# Mutations in a nanobody directed at a bacterial AAA-type ATPase protein

The target was a bacterial ATPase AAA-type core domain-containing protein, possibly one domain of it: METQIKDSLITLLDAIKASNGTVVVDEMEKLDKFLDEGRTTLHPQLVHFLEKRSYAKAVMFLGGESDIPVGICGGRAGRPAGN

The starting binder was a nanobody (VHH): QVQLVESGGGLVQPGGSLRLSCVASGFTLESDPFLFIGWFRQAPGKEREGLSRIVNFLGGTTSYSDSVKGRFTISRDNAKNTVYLQMNSLKPEDTAVYYCARSLSSILRAEKYDYWGQGTQVTVSS

Predicted starting complex, target first:
């Protein structure tokens, strides 16, 4: 299920960039169906991102990247203190 | 009170056209970026079939079922708080009661829609 969700999220984000509204709506429907099917078995953080339609954060979560703010001072050289 | 009221149904010959209207009251069509307005139809003895939907996301994104794609066009007029279904190249199998409905779900199935209009009859016959 998570692989299908990730594939759908990538397709949706690409469709937003391409202004392809038909694909955007179709992928939103697939994701809402996955959410209905997997609400009790998916990671709670992923459920939260899908419920809030935070699609970019959902992709980062599934990619194993830290999407949680590390703290105000963490992150890139020269930027964290000035954010 | 949330209400949806359909109009514009009637009798039309095969190959003809009709424009249905769905007037919303008790809410504005632009109140939520993820608010879906959908058109459904129900022929005698059949389940309600999802035809088309429009959502505010990306400035008003539309989609269609395969059964009506290319023949039907969904649109809206936010100043009149109204959604339209333009139906062209009508066929006898398009004969049904047509409904508009509202949902926050992107799933185009009747059980996901919370608020329904009363329906308007469309009859396509010689």
């Amino acid at each position: 299920m998570e692989t299908q969700i990730k594939d759908s999220l990538i397709t949706l984000l690409d469709a937003i960039k391409a202004s392809n509204g038909t694909v955007v709506v179709d992928e939103m429907e697939k994701l809402d169906k996955f959410l209905d099917e997997g609400r009790t078995t998916l990671h709670p953080q992923l459920v939260h991102f899908l419920e809030k339609r935070s699609y970019a954060k959902a992709v980062m979560f599934l990619g194993g990247e830290s999407d949680i703010p590390v703290g105000i001072c963490g992150g890139r050289a020269g930027r964290p203190a000035g954010n | 009170q949330v209400q949806l009221v359909e109009s514009g149904g009637g009798l039309v010959q095969p190959g003809g056209s009709l424009r249905l209207s769905c007037v919303a009251s008790g809410f504005t069509l632009e109140s939520d970026p993820f608010l879906f307005i959908g058109w459904f139809r129900q022929a005698p003895g059949k389940e309600r079939e999802g035809l088309s939907r429009i959502v505010n996301f990306l400035g008003g994104t539309t989609s269609y079922s395969d059964s009506v794609k290319g023949r039907f066009t969904i649109s809206r007029d936010n100043a009149k708080n109204t959604v339209y279904l333009q139906m062209n190249s009508l066929k006898p199998e398009d004969t049904a009661v047509y409904y508009c409905a509202r949902s926050l779900s992107s799933i185009l199935r009747a059980e996901k829609y919370d608020y329904w209009g009363q329906g308007t009859q469309v009859t396509v016959s010689s």

The site was mostly helical, running from target G21, T22, V24, V25 and M28 to the charged E29, D32, K33 and D36, with S19, N20 and R53 in adjoining loops. Numbering is sequential along each chain rather than by antibody convention, and both chains have an R53. All structures and binding outcomes described here were computed, not measured. Each mutant was compared with the working design, the best sequence up to that point.

## S106N

Binder S106, in CDR3, lay against target M28 and hydrogen-bonded to D32 and the backbone of M28 and E29. Asparagine was predicted to be severely damaging, and serine stayed. The mutant could not be placed reliably on the target, perhaps because a larger side chain did not fit so near the helix.

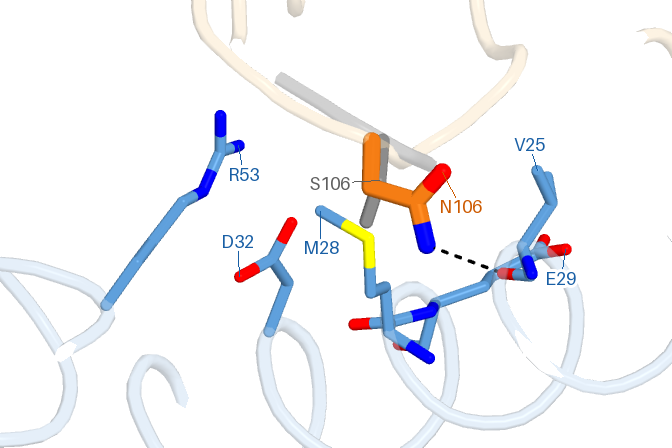
S106N, with the old side chain gray, the new one orange, and target V25, M28, E29, D32 and R53 blue. Each close-up shows one of several predicted models, with close polar atoms joined by dashes; the text follows the consensus of the predictions, so the two can differ.

## R53H

In CDR2, binder R53 touched target V25 and formed salt bridges with D26 and E29. Histidine was predicted to be tolerated but brought no gain and was not kept. It only grazed V25, while binder L58 reached target S19, suggesting that the salt bridges contributed little overall.

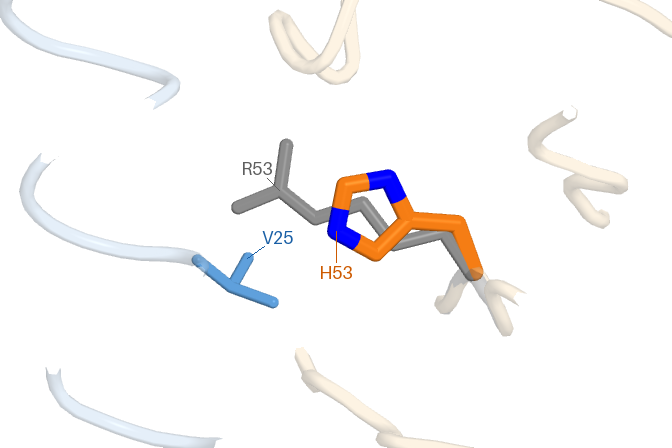
R53H beside target V25, with the old binder laid onto the new pose.

## L108F

The backbone of binder L108, in CDR3, hydrogen-bonded to target E29. Phenylalanine was predicted to be advantageous and entered the working design. The backbone bond persisted and binder R53 lost its contact with target V25, neither of which explained the gain.

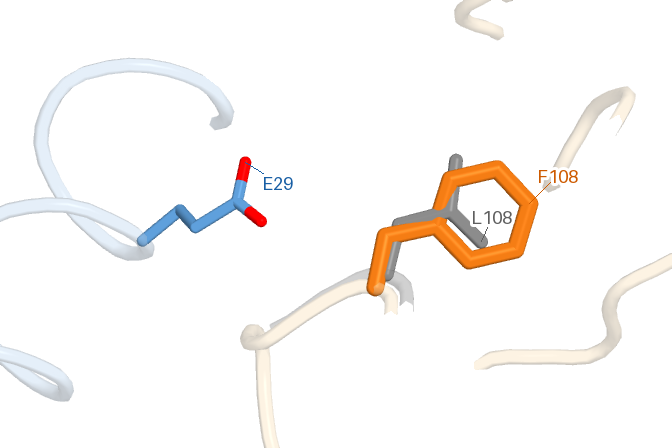
L108F beside target E29.

## F57I

Binder F57, in CDR2, rested on target V24 in the working design. Its replacement by isoleucine was predicted to be advantageous and was carried forward. I57 touched both V24 and M28, so a compact, branched side chain probably fitted this hydrophobic helix face better than a flat ring.

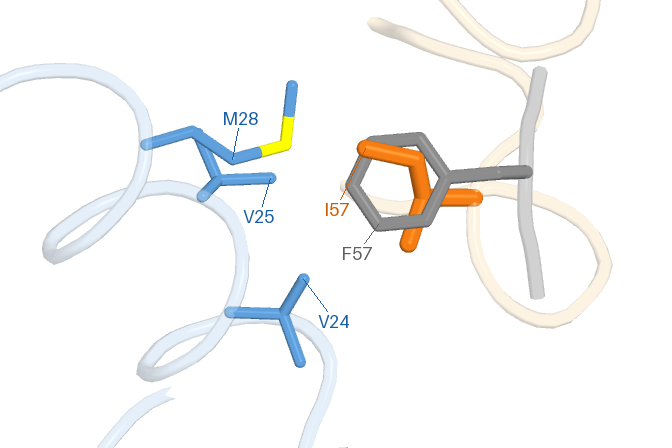
F57I near target V24, V25 and M28.

## F34A, L35V and S106A

In CDR1, binder F34 contacted target M28 and R53, while L35 had no lasting target contact; S106 engaged target M28, E29 and D32. Together the mutations were predicted to be advantageous, and all three joined the working design.

A106 gave up the hydroxyl's hydrogen bonds but stayed against M28 and E29 and kept the backbone bond to D32. A34 only brushed target R53, V35 remained outside the interface, and binder F36 lost contact with target V25. Alanine may have avoided the cost of burying a polar group at 106, although this mutant could not apportion the credit.

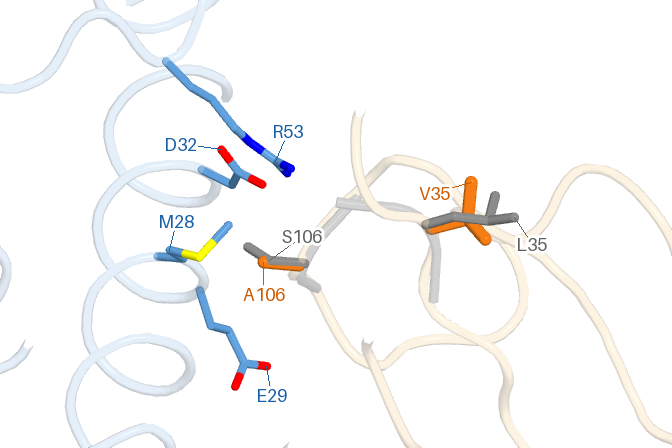
S106A and L35V, with target M28, E29, D32 and R53.

## I57F, T61S and I107L

Binder I57 lay on target V24 and M28, T61 (CDR2) on G21 and V25, and I107 (CDR3) on D32 and K33. The combination was predicted to be strongly damaging and was dropped. F57 kept only M28, S61 lost V25 but hydrogen-bonded to the G21 backbone, and L107 added E29. Binder F108 also lost its backbone bond to E29. Poorer coverage of the hydrophobic patch may have contributed, but no mutation was isolated.

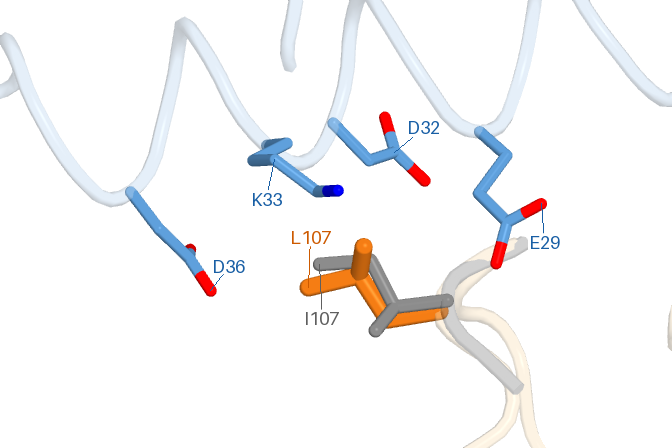
I107L with target E29, D32, K33 and D36.

## A34F

Binder A34 made only glancing contact with target R53. Restoring phenylalanine was predicted to be neutral, so alanine remained. The ring again met target M28 and R53, apparently to little effect, which pointed to L35V, S106A or both as the source of the earlier gain.

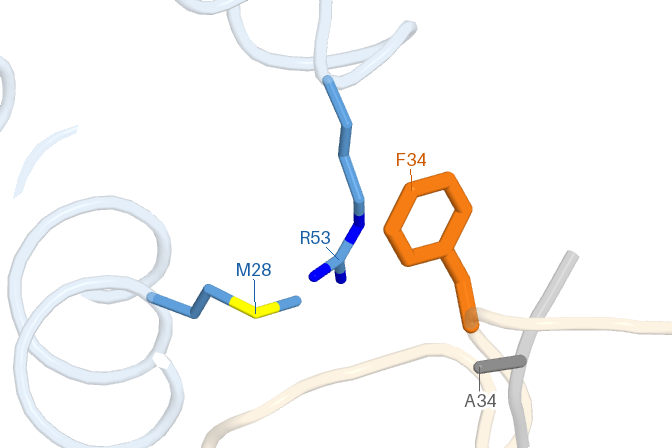
A34F beside target M28 and R53.

## I37L, I57F and T61V

Binder I37, in CDR1, had no persistent target contact, whereas I57 and T61 covered target G21, V24, V25 and M28. Predicted to be highly damaging, this set was not retained. The binder shifted, with F57 reaching target I16, V24, M28 and Y55, V61 keeping G21 and V25, and L37 still outside the interface. Broader contact thus did not ensure a better prediction. Phenylalanine had already fared worse than isoleucine at 57 and plausibly bore part of the cost.

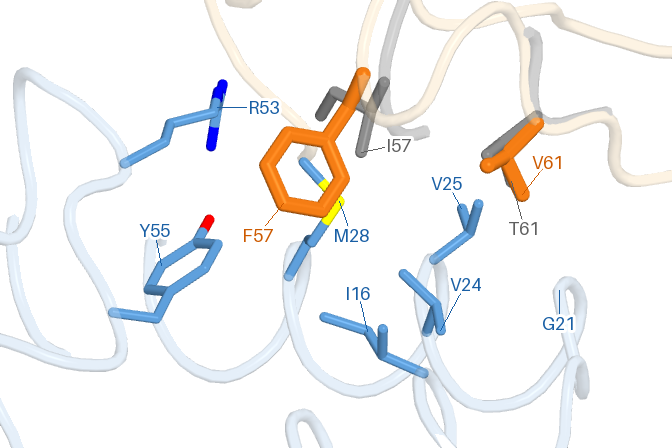
I57F and T61V near target I16, G21, V24, V25, M28 and Y55, with the old binder laid onto the new pose.

## T61Y

Binder T61 sat against target G21 and V25. Tyrosine was predicted to be damaging, and threonine stayed. Y61 touched T22 and V25, while binder F36 moved from target M28 to V25. Glycine allows a close approach, which a short side chain probably used better than a bulky ring.

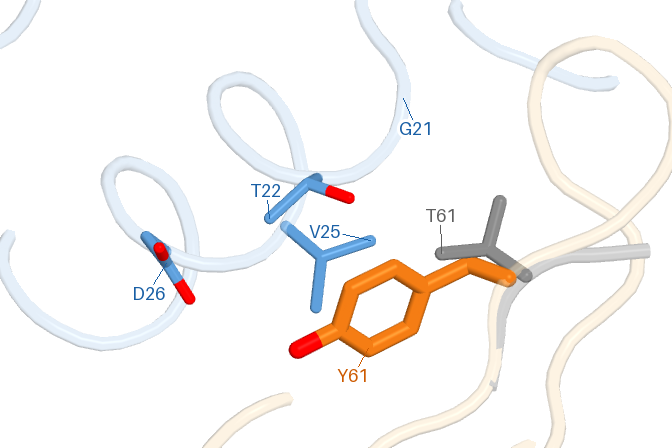
T61Y near target G21, T22, V25 and D26, with the old binder superposed on the new pose.

## I107H

Binder I107 leaned on target D32 and K33. The histidine mutant, predicted to be severely damaging, was set aside. H107 touched the same residues, but the backbone bond from binder F108 to target E29 disappeared. The polar ring may have unsettled the neighbouring stretch of CDR3.

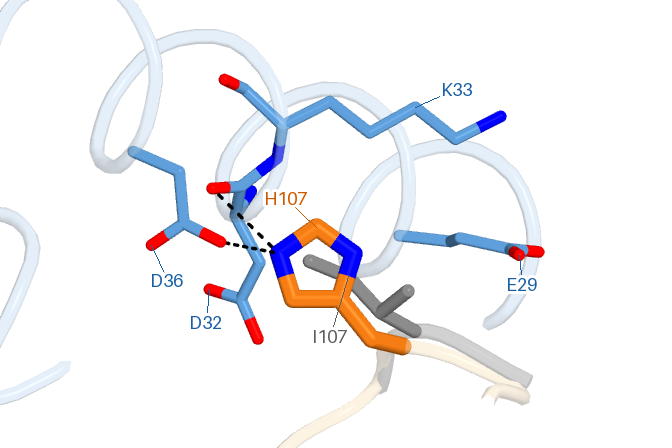
I107H with target E29, D32, K33 and D36.

## A106F

Binder A106 nestled against target M28 and E29, its backbone bonded to D32. Phenylalanine was predicted to be very damaging and was not adopted. It kept those contacts and added target V25 and R53, but binder F36 lost M28. The ring probably crowded a space suited to a small residue.

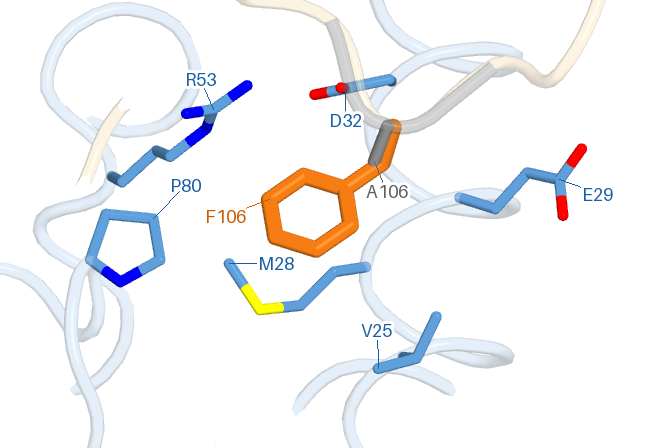
A106F among target V25, M28, E29, D32 and R53, with the old binder laid onto the new pose.

## F36M, R53K and S105R

Binder F36 (CDR1) contacted target M28, binder R53 paired with E29, and S105 (CDR3) skimmed target D32 and R53. These mutations were predicted to be strongly damaging together, leaving the working design unchanged.

M36 lost M28, while K53 preserved the salt bridge. R105 formed salt bridges with target D32 and D36 but approached the like-charged target R39, and binder F108 lost its bond to E29. These costs may have outweighed both the added ion pairs and new bonds from the CDR1 backbone to target R53.

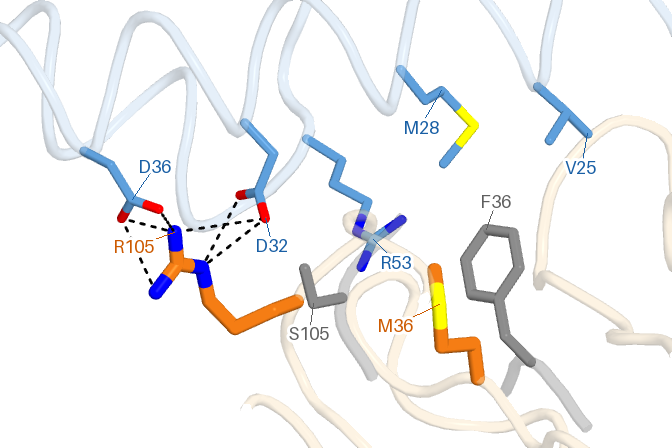
S105R and F36M, with target V25, M28, D32, D36 and R53.

## A106E

The methyl group of binder A106 lay against target M28 and E29. Glutamate there was predicted to be severely damaging and was discarded. No reliable binding geometry emerged. Extra bulk and a negative charge beside target E29 and D32 were both plausible causes.

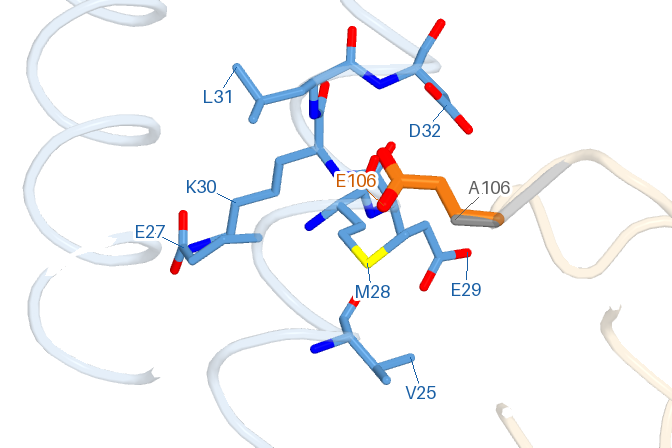
A106E near target M28, E29 and D32, with the mutant laid onto the earlier design's pose.

## I57R

Binder I57 spanned target V24 and M28. Arginine was predicted to be damaging, so isoleucine was retained. R57 held no stable contact with the target, presumably because its charged tip was a poor partner for these nonpolar side chains.

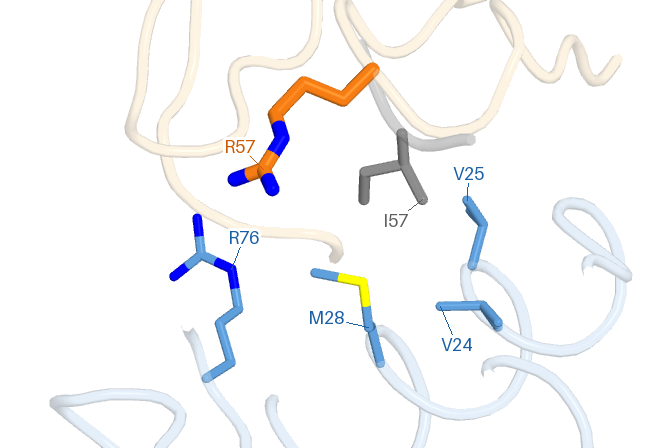
I57R with target V24, V25, M28 and R76.

## A34G, T61Y and S105K

Binder A34 and S105 lightly touched target R53, S105 also grazed D32, and T61 lay on G21 and V25. The triple mutant was predicted to be highly damaging and went no further.

G34 remained marginal, and Y61 added hydrogen bonds to target T22. K105 paired with target D36, close to the positive R39, while binder K112 lost its own D36 salt bridge and I107 lost D32. Tyrosine had been unfavourable alone, and lysine may have added to the cost by displacing existing contacts.

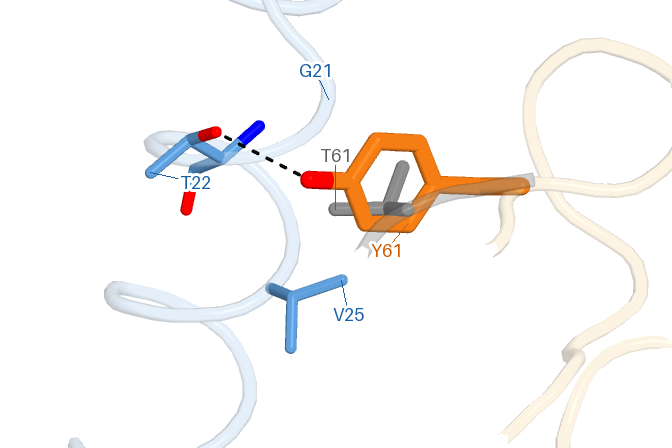
T61Y beside target G21, T22 and V25.

## S105P

Binder S105 made only slight contact with target D32 and R53. Proline was predicted to be very damaging, and serine stayed. The complex could not be modelled with confidence. Proline restricts the backbone and lacks an amide hydrogen, so it may have distorted the loop between L104 and A106, both of which bonded to the target through their backbones.

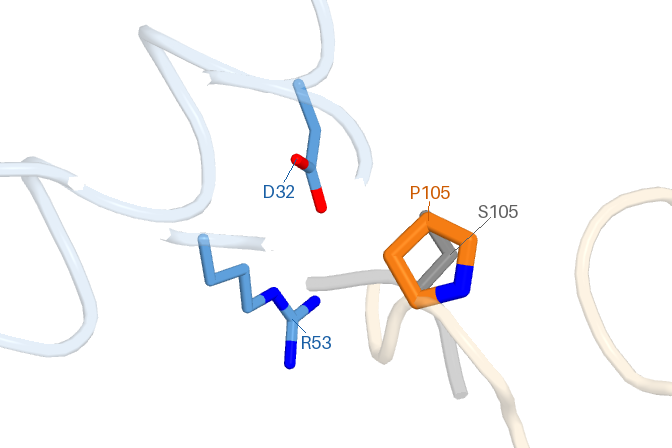
S105P near target D32 and R53, with the mutant superposed on the earlier design's pose.

## F36W

Binder F36 rested on target M28. Enlarging it to tryptophan was predicted to be damaging, and the mutation was not kept. W36 touched both V25 and M28, so the contacts offered no clear explanation, though the larger ring may have fitted less comfortably.

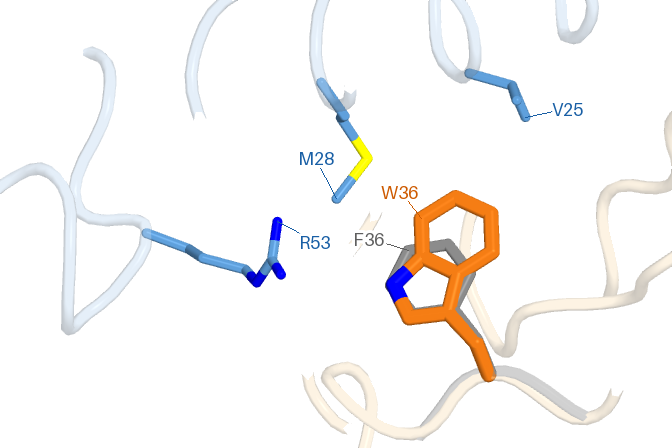
F36W near target V25, M28 and R53, with the old binder laid onto the new pose.

## L58E

Binder L58, in CDR2, covered target S19, N20 and G21. Glutamate was predicted to be severely damaging, and leucine remained. E58 merely brushed target S19, G21 and N83, and the binder shifted, separating its R53 from E29, I57 from M28 and T61 from G21. Leucine probably helped seat CDR2 where a charged group was costly to bury.

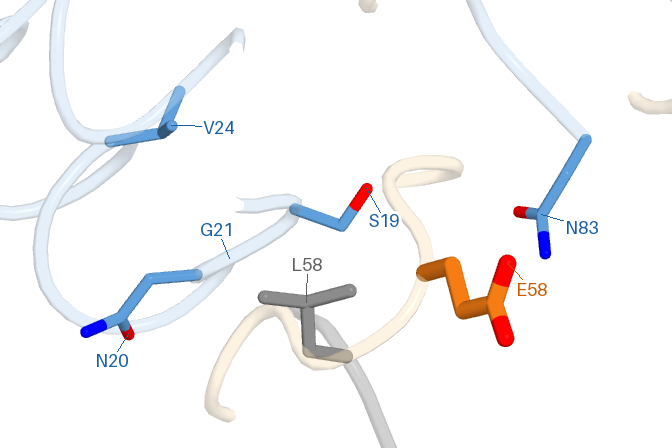
L58E with target S19, N20, G21, V24 and N83.

## The resulting design and the target's preferences

The best design combined F34A, L35V, F57I, S106A and L108F: QVQLVESGGGLVQPGGSLRLSCVASGFTLESDPAVFIGWFRQAPGKEREGLSRIVNILGGTTSYSDSVKGRFTISRDNAKNTVYLQMNSLKPEDTAVYYCARSLSAIFRAEKYDYWGQGTQVTVSS

It was predicted to be far better than the start, and its interface was modelled with confidence.

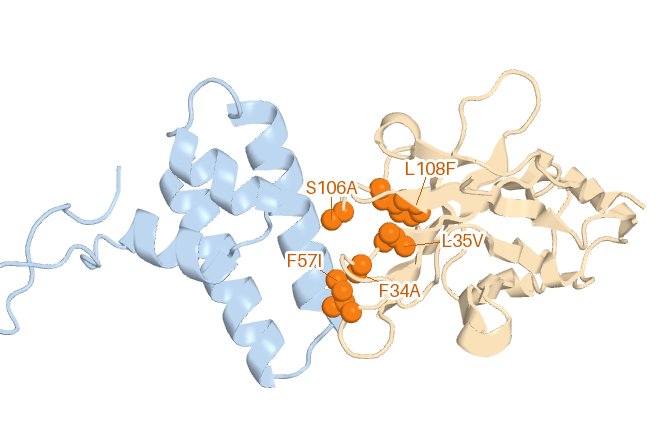
The whole final complex, with the target pale blue, the binder pale orange and side chains that differ from the start as orange spheres.

Over target G21, V24, V25 and M28, the predictions favoured uncharged binder side chains of matching size: phenylalanine over tryptophan at 36, isoleucine over phenylalanine or arginine at 57, leucine over glutamate at 58, and threonine over tyrosine at 61.

Along the charged part of the site, they favoured a closely seated CDR3, with the backbones of binder 104, 106 and 108 bonded to target R53, D32 and E29, respectively. The preferred loop had serine at 105, a very small residue at 106, isoleucine at 107 and phenylalanine at 108, with K112 paired to target D36. Binder positions 34 and 53 were more forgiving, accepting phenylalanine and histidine, respectively. The predictions argued against bulk or negative charge at 106, histidine at 107 and proline at 105, and possibly against long basic residues at 105, which were tested only in combination.